Our target was a bacterial thioesterase, an enzyme of the class that hydrolyzes thioester bonds.

Target sequence: MARIKLELPANFPFSTELRVRITDVNYGGHMGNDALLGLLHEARVQFLAHYGLSELDIGGVGIIMADSVIVYKSEAFPAETLVIAVAVADFNRCGCDFIYRVTEKTSDREVARAKTGIVFFNYQQRAIQNVPPTFLDLFPPDVVPA

Starting binder, a 77-residue minibinder: GVEVDVFRDEEDNTVVVIFRADDEGARAKRDLSNEIQAEMQRQPGITLVFIMADRRRTLEELEAAFARRGLEMRLEN

Computed backbone of the complex, before any changes:
Amino acid sequence: MARIKLELPANFPFSTELRVRITDVNYGGHMGNDALLGLLHEARVQFLAHYGLSELDIGGVGIIMADSVIVYKSEAFPAETLVIAVAVADFNRCGCDFIYRVTEKTSDREVARAKTGIVFFNYQQRAIQNVPPTFLDLFPPDVVPA
Amino acid sequence: GVEVDVFRDEEDNTVVVIFRADDEGARAKRDLSNEIQAEMQRQPGITLVFIMADRRRTLEELEAAFARRGLEMRLEN
Repeated sequence: MARIKLELPANFPFSTELRVRITDVNYGGHMGNDALLGLLHEARVQFLAHYGLSELDIGGVGIIMADSVIVYKSEAFPAETLVIAVAVADFNRCGCDFIYRVTEKTSDREVARAKTGIVFFNYQQRAIQNVPPTFLDLFPPDVVPA
Repeated sequence: GVEVDVFRDEEDNTVVVIFRADDEGARAKRDLSNEIQAEMQRQPGITLVFIMADRRRTLEELEAAFARRGLEMRLEN
């Protein structure tokens, strides 16, 4: 037996709108898993850019994806516009989670919830790094960092 | 390579699929995840959960790590 529940934060500081393209659709006629991961990636990049950051440069270091969880609530179809809300949470010494809520714009139907685990990484040294202080200043953790 | 583990929660009608892959298994993971998603989402009333991680992670490590990261997670095999 497996039990997985992904709790969302009360507030999301950022959201963006991304359209489901025909090239995002799997053979079942709806958005595929790899396409959703791609849209989440785009939303993450836009979120970071909103704060003047990039995946390659947050306080002098980059990030790498360690894992992901997607909870599918409903299907998304071509020509629909998805609202993707993004937040940061669950800090530890070297990383945090990005949390996403995906809804369809017209109906407000929940399409998915997701969490991607990231680790801060120095690409030149090929080494894991602590969460940069500048990032913590922008997104103060609710709990004591690990 | 890619490893796939499937778990079911009969109480919530939830299917949890865990993909653990390395770089060589990335395409197979992509193809399998898309195929499984299409099949499972065709069946109404099923909640589908995908978890993706590095091939070297054990199921026990994932359970512990996600529990520490605010996920309510328990796996039984």

The site took in the target's strands M1–L6 and A66–Y72, the neighboring D97 and K115, and a loop and helix spanning H30–D34. Every structure and binding outcome here was computed, not measured. Each mutant was built on the best binder so far, the parent sequence, and carried several mutations, so individual explanations are inferences.

## Mutant 1

We began with D9->E, V16->A and A38->M. D9 had paired with the target's R3, V16 had rested against its A2 and I4, and A38 had made little contact. Benchmarked against the parent sequence, the mutant ranked lower for predicted binding. E9 lost the salt bridge and A16 hardly reached the target, probably loosening the hold on its first strand.

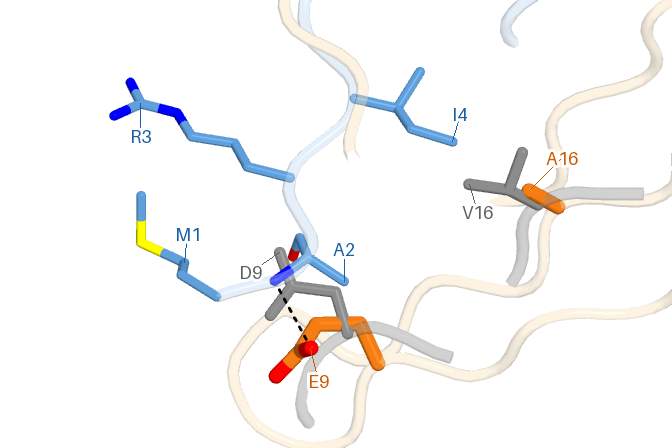
D9->E and V16->A beside target M1–I4, with old side chains gray, new ones orange and target residues blue. Throughout, dashed lines are the polar contacts of just the one model drawn; the discussion ignores those that don't recur across predictions.

## Mutant 2

Next came R8->L, N34->Y and L48->F. R8 was peripheral, N34 had hydrogen-bonded to the target's N33 and D34, and L48 had lain against its Y72. The predicted call was sharply reduced binding. Y34 found no stable partner and F48 kept only its backbone bond, suggesting that the rings fitted poorly.

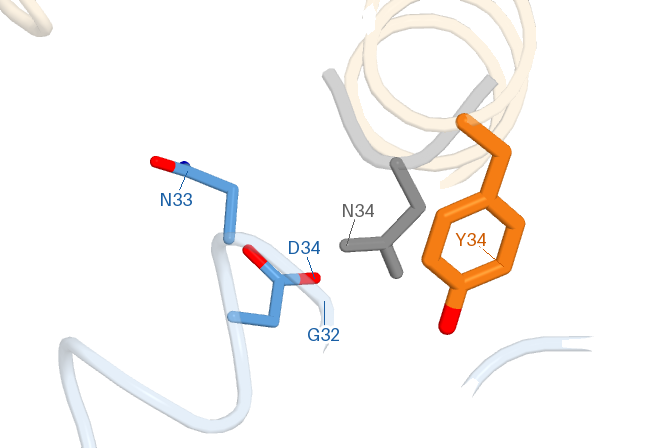
N34->Y beside target G32, N33 and D34.

## Mutant 3

This mutant combined Q41->L, M52->F and E76->S. Q41 had touched the target's H30, Y72 and E75, while M52 and E76 had made backbone bonds to its S68 and M1. The combination was a predicted gain and became the parent sequence. L41 lay against target Y72 and E75, F52 kept the strand pairing, and S76 added a hydrogen bond to target M1. Greasier side chains or the extra bond may have helped.

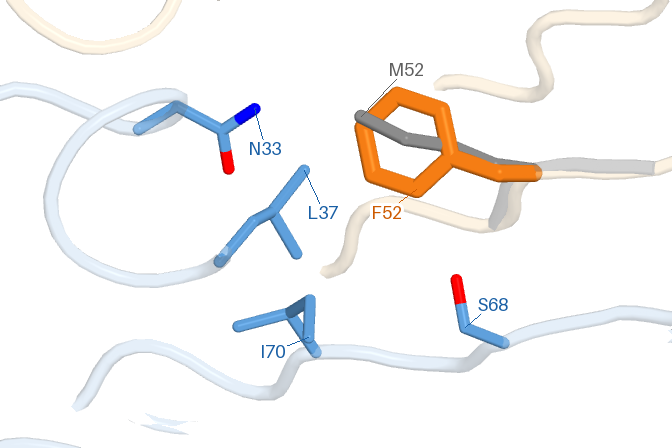
M52->F beside target N33, L37, S68 and I70.

## Mutant 4

Here we had L41->I, L48->N and F52->S. Both leucines had leaned on the target's Y72, and F52 had paired with its S68. All told, the mutant was predicted to bind far more weakly. No reliable binding arrangement emerged, perhaps because two hydrophobic positions on the pairing strand had turned polar.

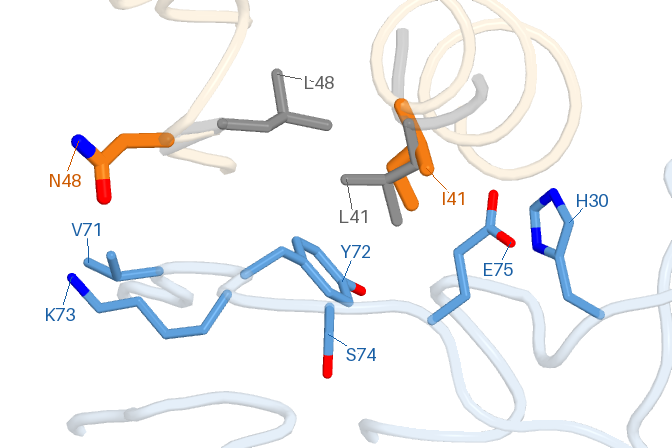
L41->I and L48->N beside target H30 and V71–E75.

## Mutant 5

L71->Q, E72->D and S76->D altered the binder's last strand. L71 had touched the target's I4 and L6, while E72 and S76 had bonded to its K5 and M1 backbone. Against the parent sequence, predicted binding ranked lower. Neither aspartate held a contact and Q71 only grazed target D90. Aspartate is a poor strand former, which may have undone the pairing.

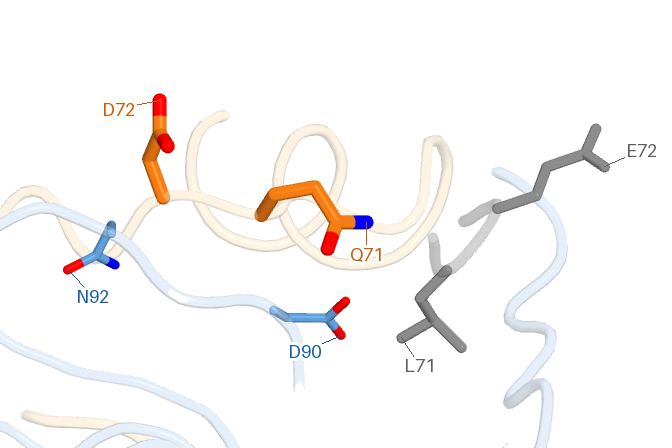
L71->Q and E72->D near target D90 and N92, with the old binder overlaid on the new pose.

## Mutant 6

Then came E39->K, L71->A and L75->K. E39 had brushed the target's Y27, L71 had met its I4 and L6, and L75 its A2. The prediction was reduced binding. None of the replacements kept a lasting contact, so losing both leucines plausibly loosened this strand.

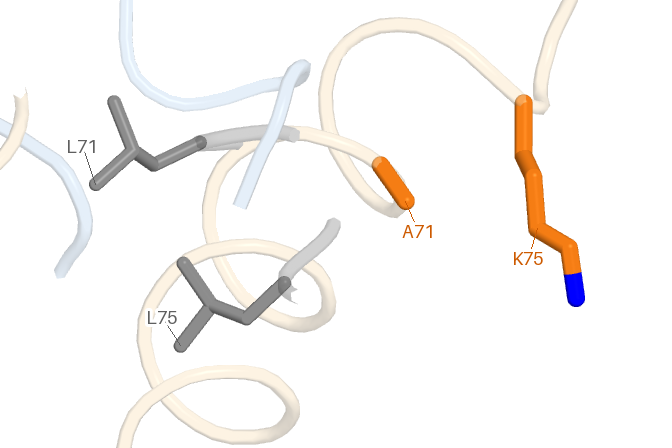
L71->A and L75->K, with the old binder overlaid on the new pose and no target residue near enough to draw.

## Mutant 7

We turned to F66->Y, R74->S and L75->Y. F66 had covered the target's D67 and V69, R74 had paired with its R3 backbone, and L75 had touched its A2. This set was a large predicted loss. Y66 kept its contacts, but S74 and Y75 scarcely reached the target, again implicating the last strand.

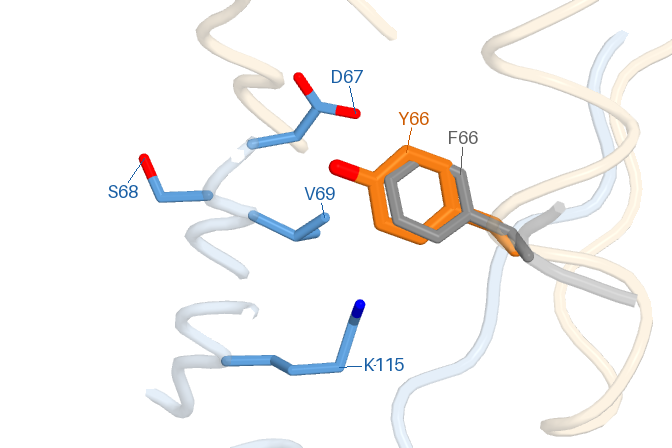
F66->Y beside target D67, S68, V69 and K115.

## Mutant 8

This one carried D31->A, F50->L and L71->V. D31 had no regular partner, F50 had touched the target's N33 and Y72, and L71 its I4 and L6. Overall, it was predicted to bind more strongly and became the parent sequence. L50 retained target Y72 and a backbone bond to target I70, A31 stayed clear, and V71 made only glancing contact. These contacts did not explain the gain, though alanine favors helices and valine favors strands.

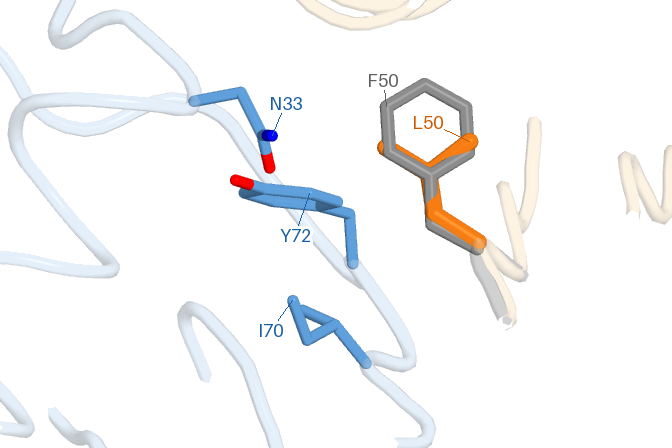
F50->L beside target N33, I70 and Y72.

## Mutant 9

Next were R8->Y, R42->H and F52->T. Both arginines had been marginal, whereas F52 had paired with the target's S68 and rested on its I70. Compared with the parent sequence, predicted binding ranked much lower. Positions 8 and 42 stayed marginal. T52 added a hydrogen bond to target S68 but left I70, apparently a poor trade for hydrophobic contact.

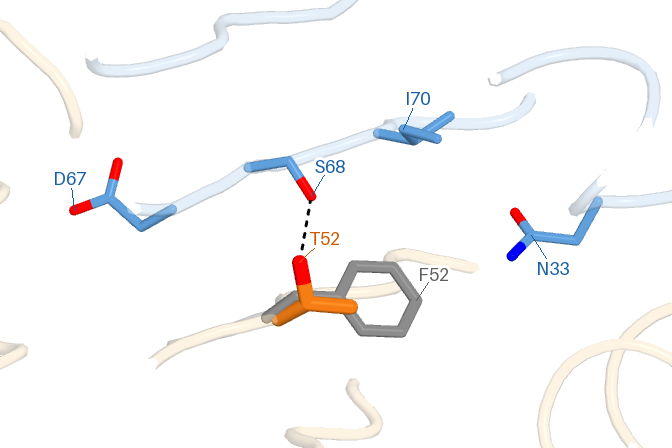
F52->T beside target N33, D67, S68 and I70.

## Mutant 10

Here the mutations were R30->D, L48->H and F66->L. R30 had lain against the target's D34, L48 against its Y72, and F66 against its D67 and V69. The predicted call was a steep drop in binding. The complex could not be modelled convincingly. Repulsion from target D34 and disrupted hydrophobic packing were both plausible causes.

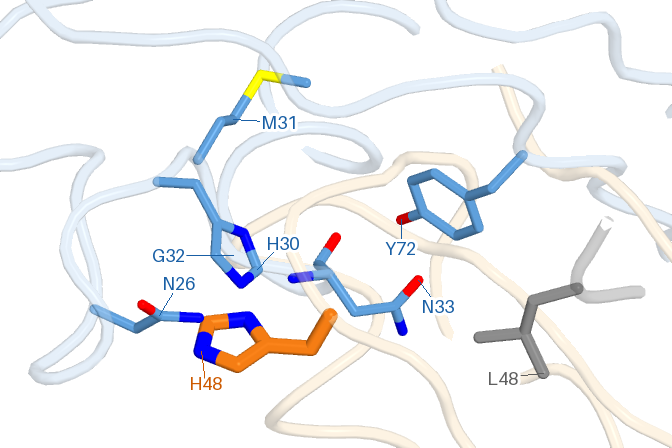
L48->H beside target N26, H30–N33 and Y72, with the mutant overlaid on the earlier pose.

## Mutant 11

We then had T47->Q, G70->Y and S76->I. T47 had touched the target's K73, while G70 and S76 had bonded to its E7 and M1 backbone. Together they were a heavy predicted loss. Q47 and Y70 found new contacts, but I76 detached and binder R69 lost its salt bridges. Replacing a flexible glycine may have distorted that loop.

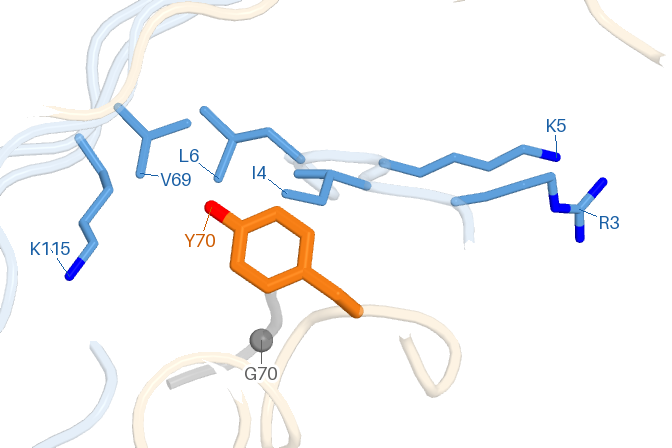
G70->Y beside target R3–L6, V69 and K115, with the old binder overlaid on the new pose.

## Mutant 12

R8->L, F52->K and R68->K followed. The arginines had only skimmed the target, and F52 had covered its I70. In all, the mutant was expected to bind much more weakly. L8 gained a backbone bond and K68 remained peripheral. K52 kept its strand pairing but lost target I70, suggesting that charge suited this patch poorly.

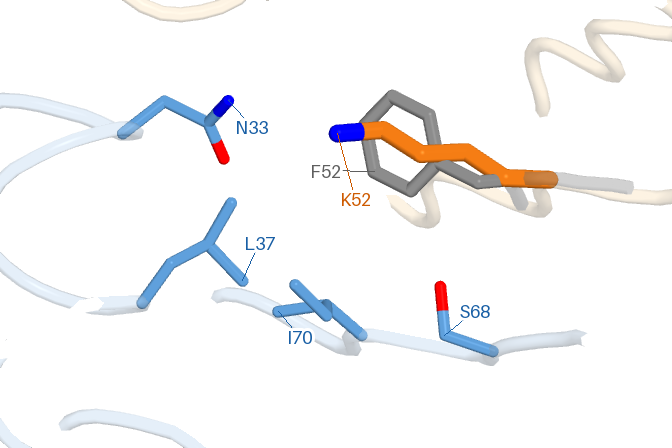
F52->K beside target N33, L37, S68 and I70.

## Mutant 13

This mutant brought R30->A, A38->L and R69->Y. R30 had touched the target's D34, A38 had bonded through its backbone to target H30, and R69 had bridged target D67 and D97. Beside the parent sequence, it ranked far lower in predicted binding. The binder shifted, A30 lost contact and L38 met target N33. Y69 still touched the target but could not form salt bridges, a likely cost.

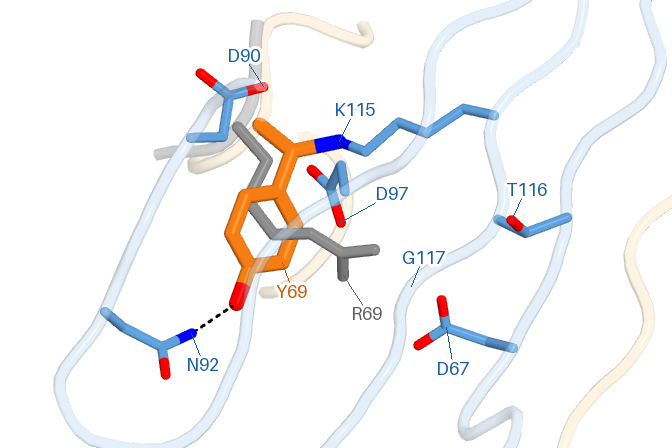
R69->Y beside target D67, D90, N92, D97 and K115–G117.

## Mutant 14

Next came D12->R, L41->A and R69->L. D12 had formed a salt bridge with the target's R3, L41 had covered its H30, Y72 and E75, and R69 had engaged its D67 and D97. The prediction was greatly reduced binding. R12 now faced a like charge, A41 fell short, and L69 touched only target K115. Each could have contributed.

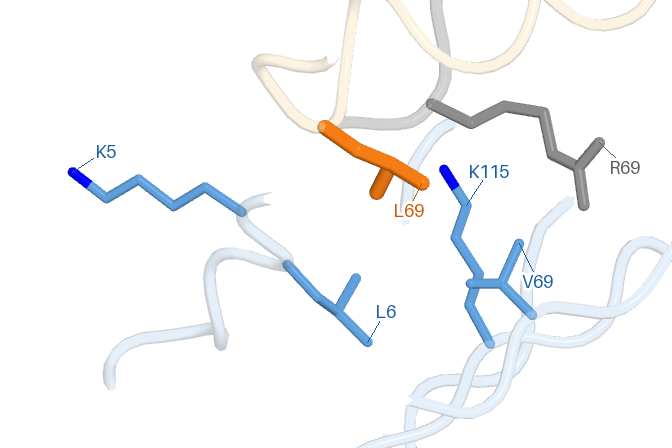
R69->L beside target K5, L6, V69 and K115, with the old binder overlaid on the new pose.

## Mutant 15

Here we saw R30->K, L41->N and M73->T. R30 had contacted the target's D34, L41 its H30, Y72 and E75, and M73 its I4. The trio was a major predicted loss. K30 gained a salt bridge and T73 kept its contact. N41 hydrogen-bonded to target H30 and E75 but left Y72, hinting that covering this ring mattered more.

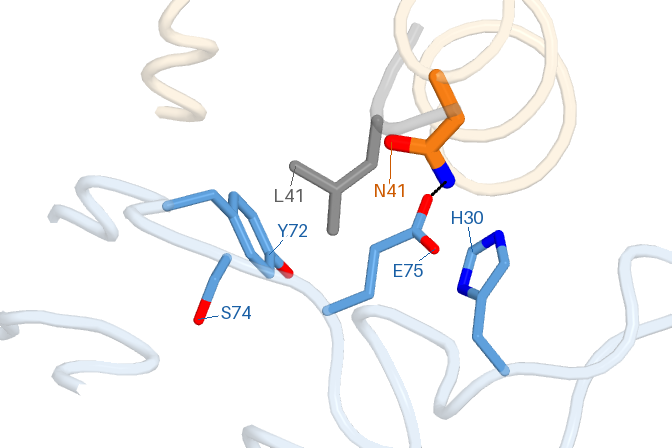
L41->N beside target H30, Y72, S74 and E75.

## Mutant 16

Then came D9->V, V49->E and A53->G. D9 had touched the target's M1, V49 had sat between its I4 and V71, and A53 had made little contact. All told, modelled binding was far weaker. V9 and G53 hardly touched the target. E49 paired with target R3 as the binder shifted, suggesting that charge disrupted the hydrophobic seat between the strands.

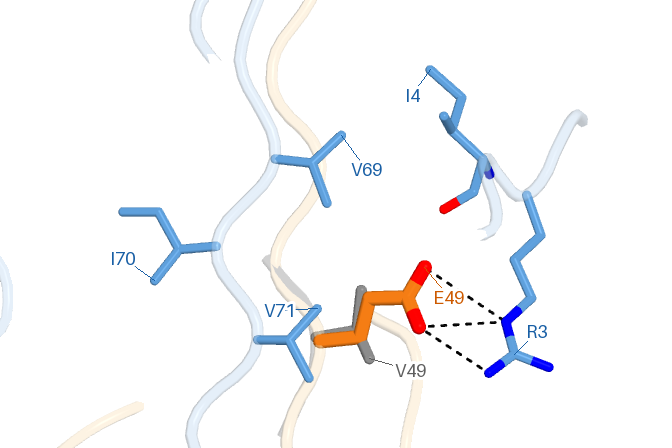
V49->E beside target R3, I4 and V69–V71.

## Mutant 17

This set was V16->L, A38->N and S76->N. V16 had touched the target's A2 and I4, while A38 and S76 had bonded to its H30 and M1. Benchmarked against the parent sequence, predicted binding ranked lower. N38 bonded to target N26 and H30, but L16 left target I4 and N76 lost the extra bond to target M1. The larger side chains may have fitted less snugly.

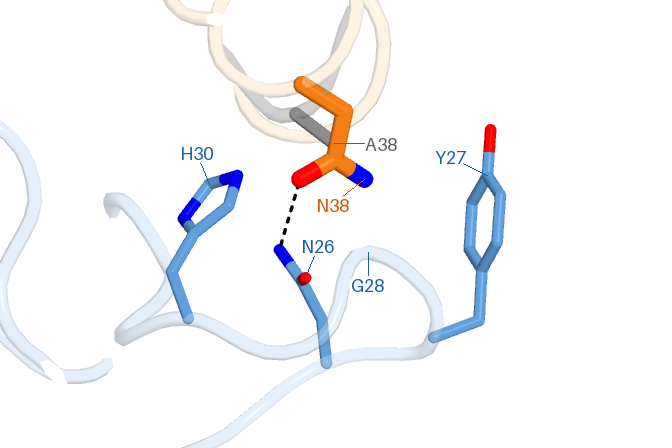
A38->N beside target N26, Y27, G28 and H30.

## Mutant 18

We also had L41->N, L48->I and F52->E. Both leucines had rested on the target's Y72, and F52 on its I70. The predicted call was much weaker binding. I48 preserved its contacts, whereas N41 left target Y72 and E52 left target I70, pointing again to lost hydrophobic cover.

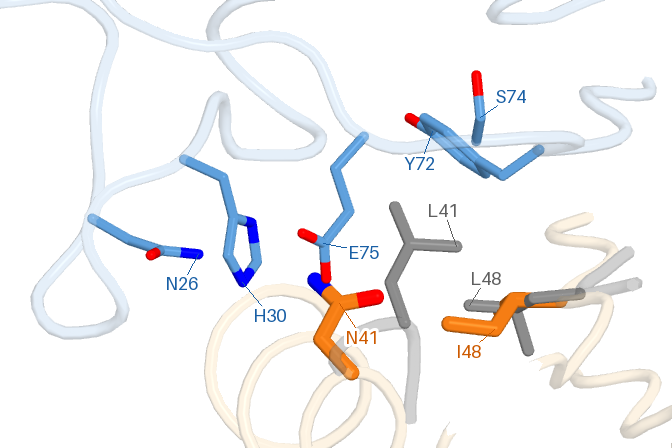
L41->N and L48->I beside target N26, H30, Y72, S74 and E75.

## What the target wanted

The best design was mutant 8, carrying D31->A, Q41->L, F50->L, M52->F, L71->V and E76->S. Its predicted binding was far better than the start's, with a confidently modelled interface.

Final sequence: GVEVDVFRDEEDNTVVVIFRADDEGARAKRALSNEIQAEMLRQPGITLVLIFADRRRTLEELEAAFARRGVEMRLSN

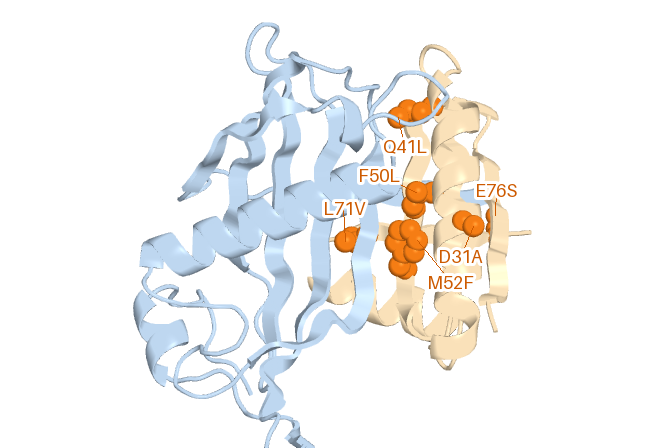
The final complex, with the target pale blue, the binder pale orange and side chains changed from the start as orange spheres.

The predictions favored two backbone pairings, binder 48–52 along target S68–Y72 and binder 70–76 along target M1–E7. They favored hydrophobic side chains around them, with binder L41, L48 and L50 on target Y72, F52 on target I70, V49 between target I4 and V71, and V16 and L75 by target A2. They also favored matched polar partners, with binder R69 facing target D67 and D97, D12 facing target R3, and N34 facing target D34.

Although no mutation was tested alone, the predictions argued against polar or charged replacements at binder positions 41, 48, 49 and 52, even those that added a hydrogen bond or salt bridge. They also disfavored aspartates in the last strand, bulk at G70 and removing the charge at R69.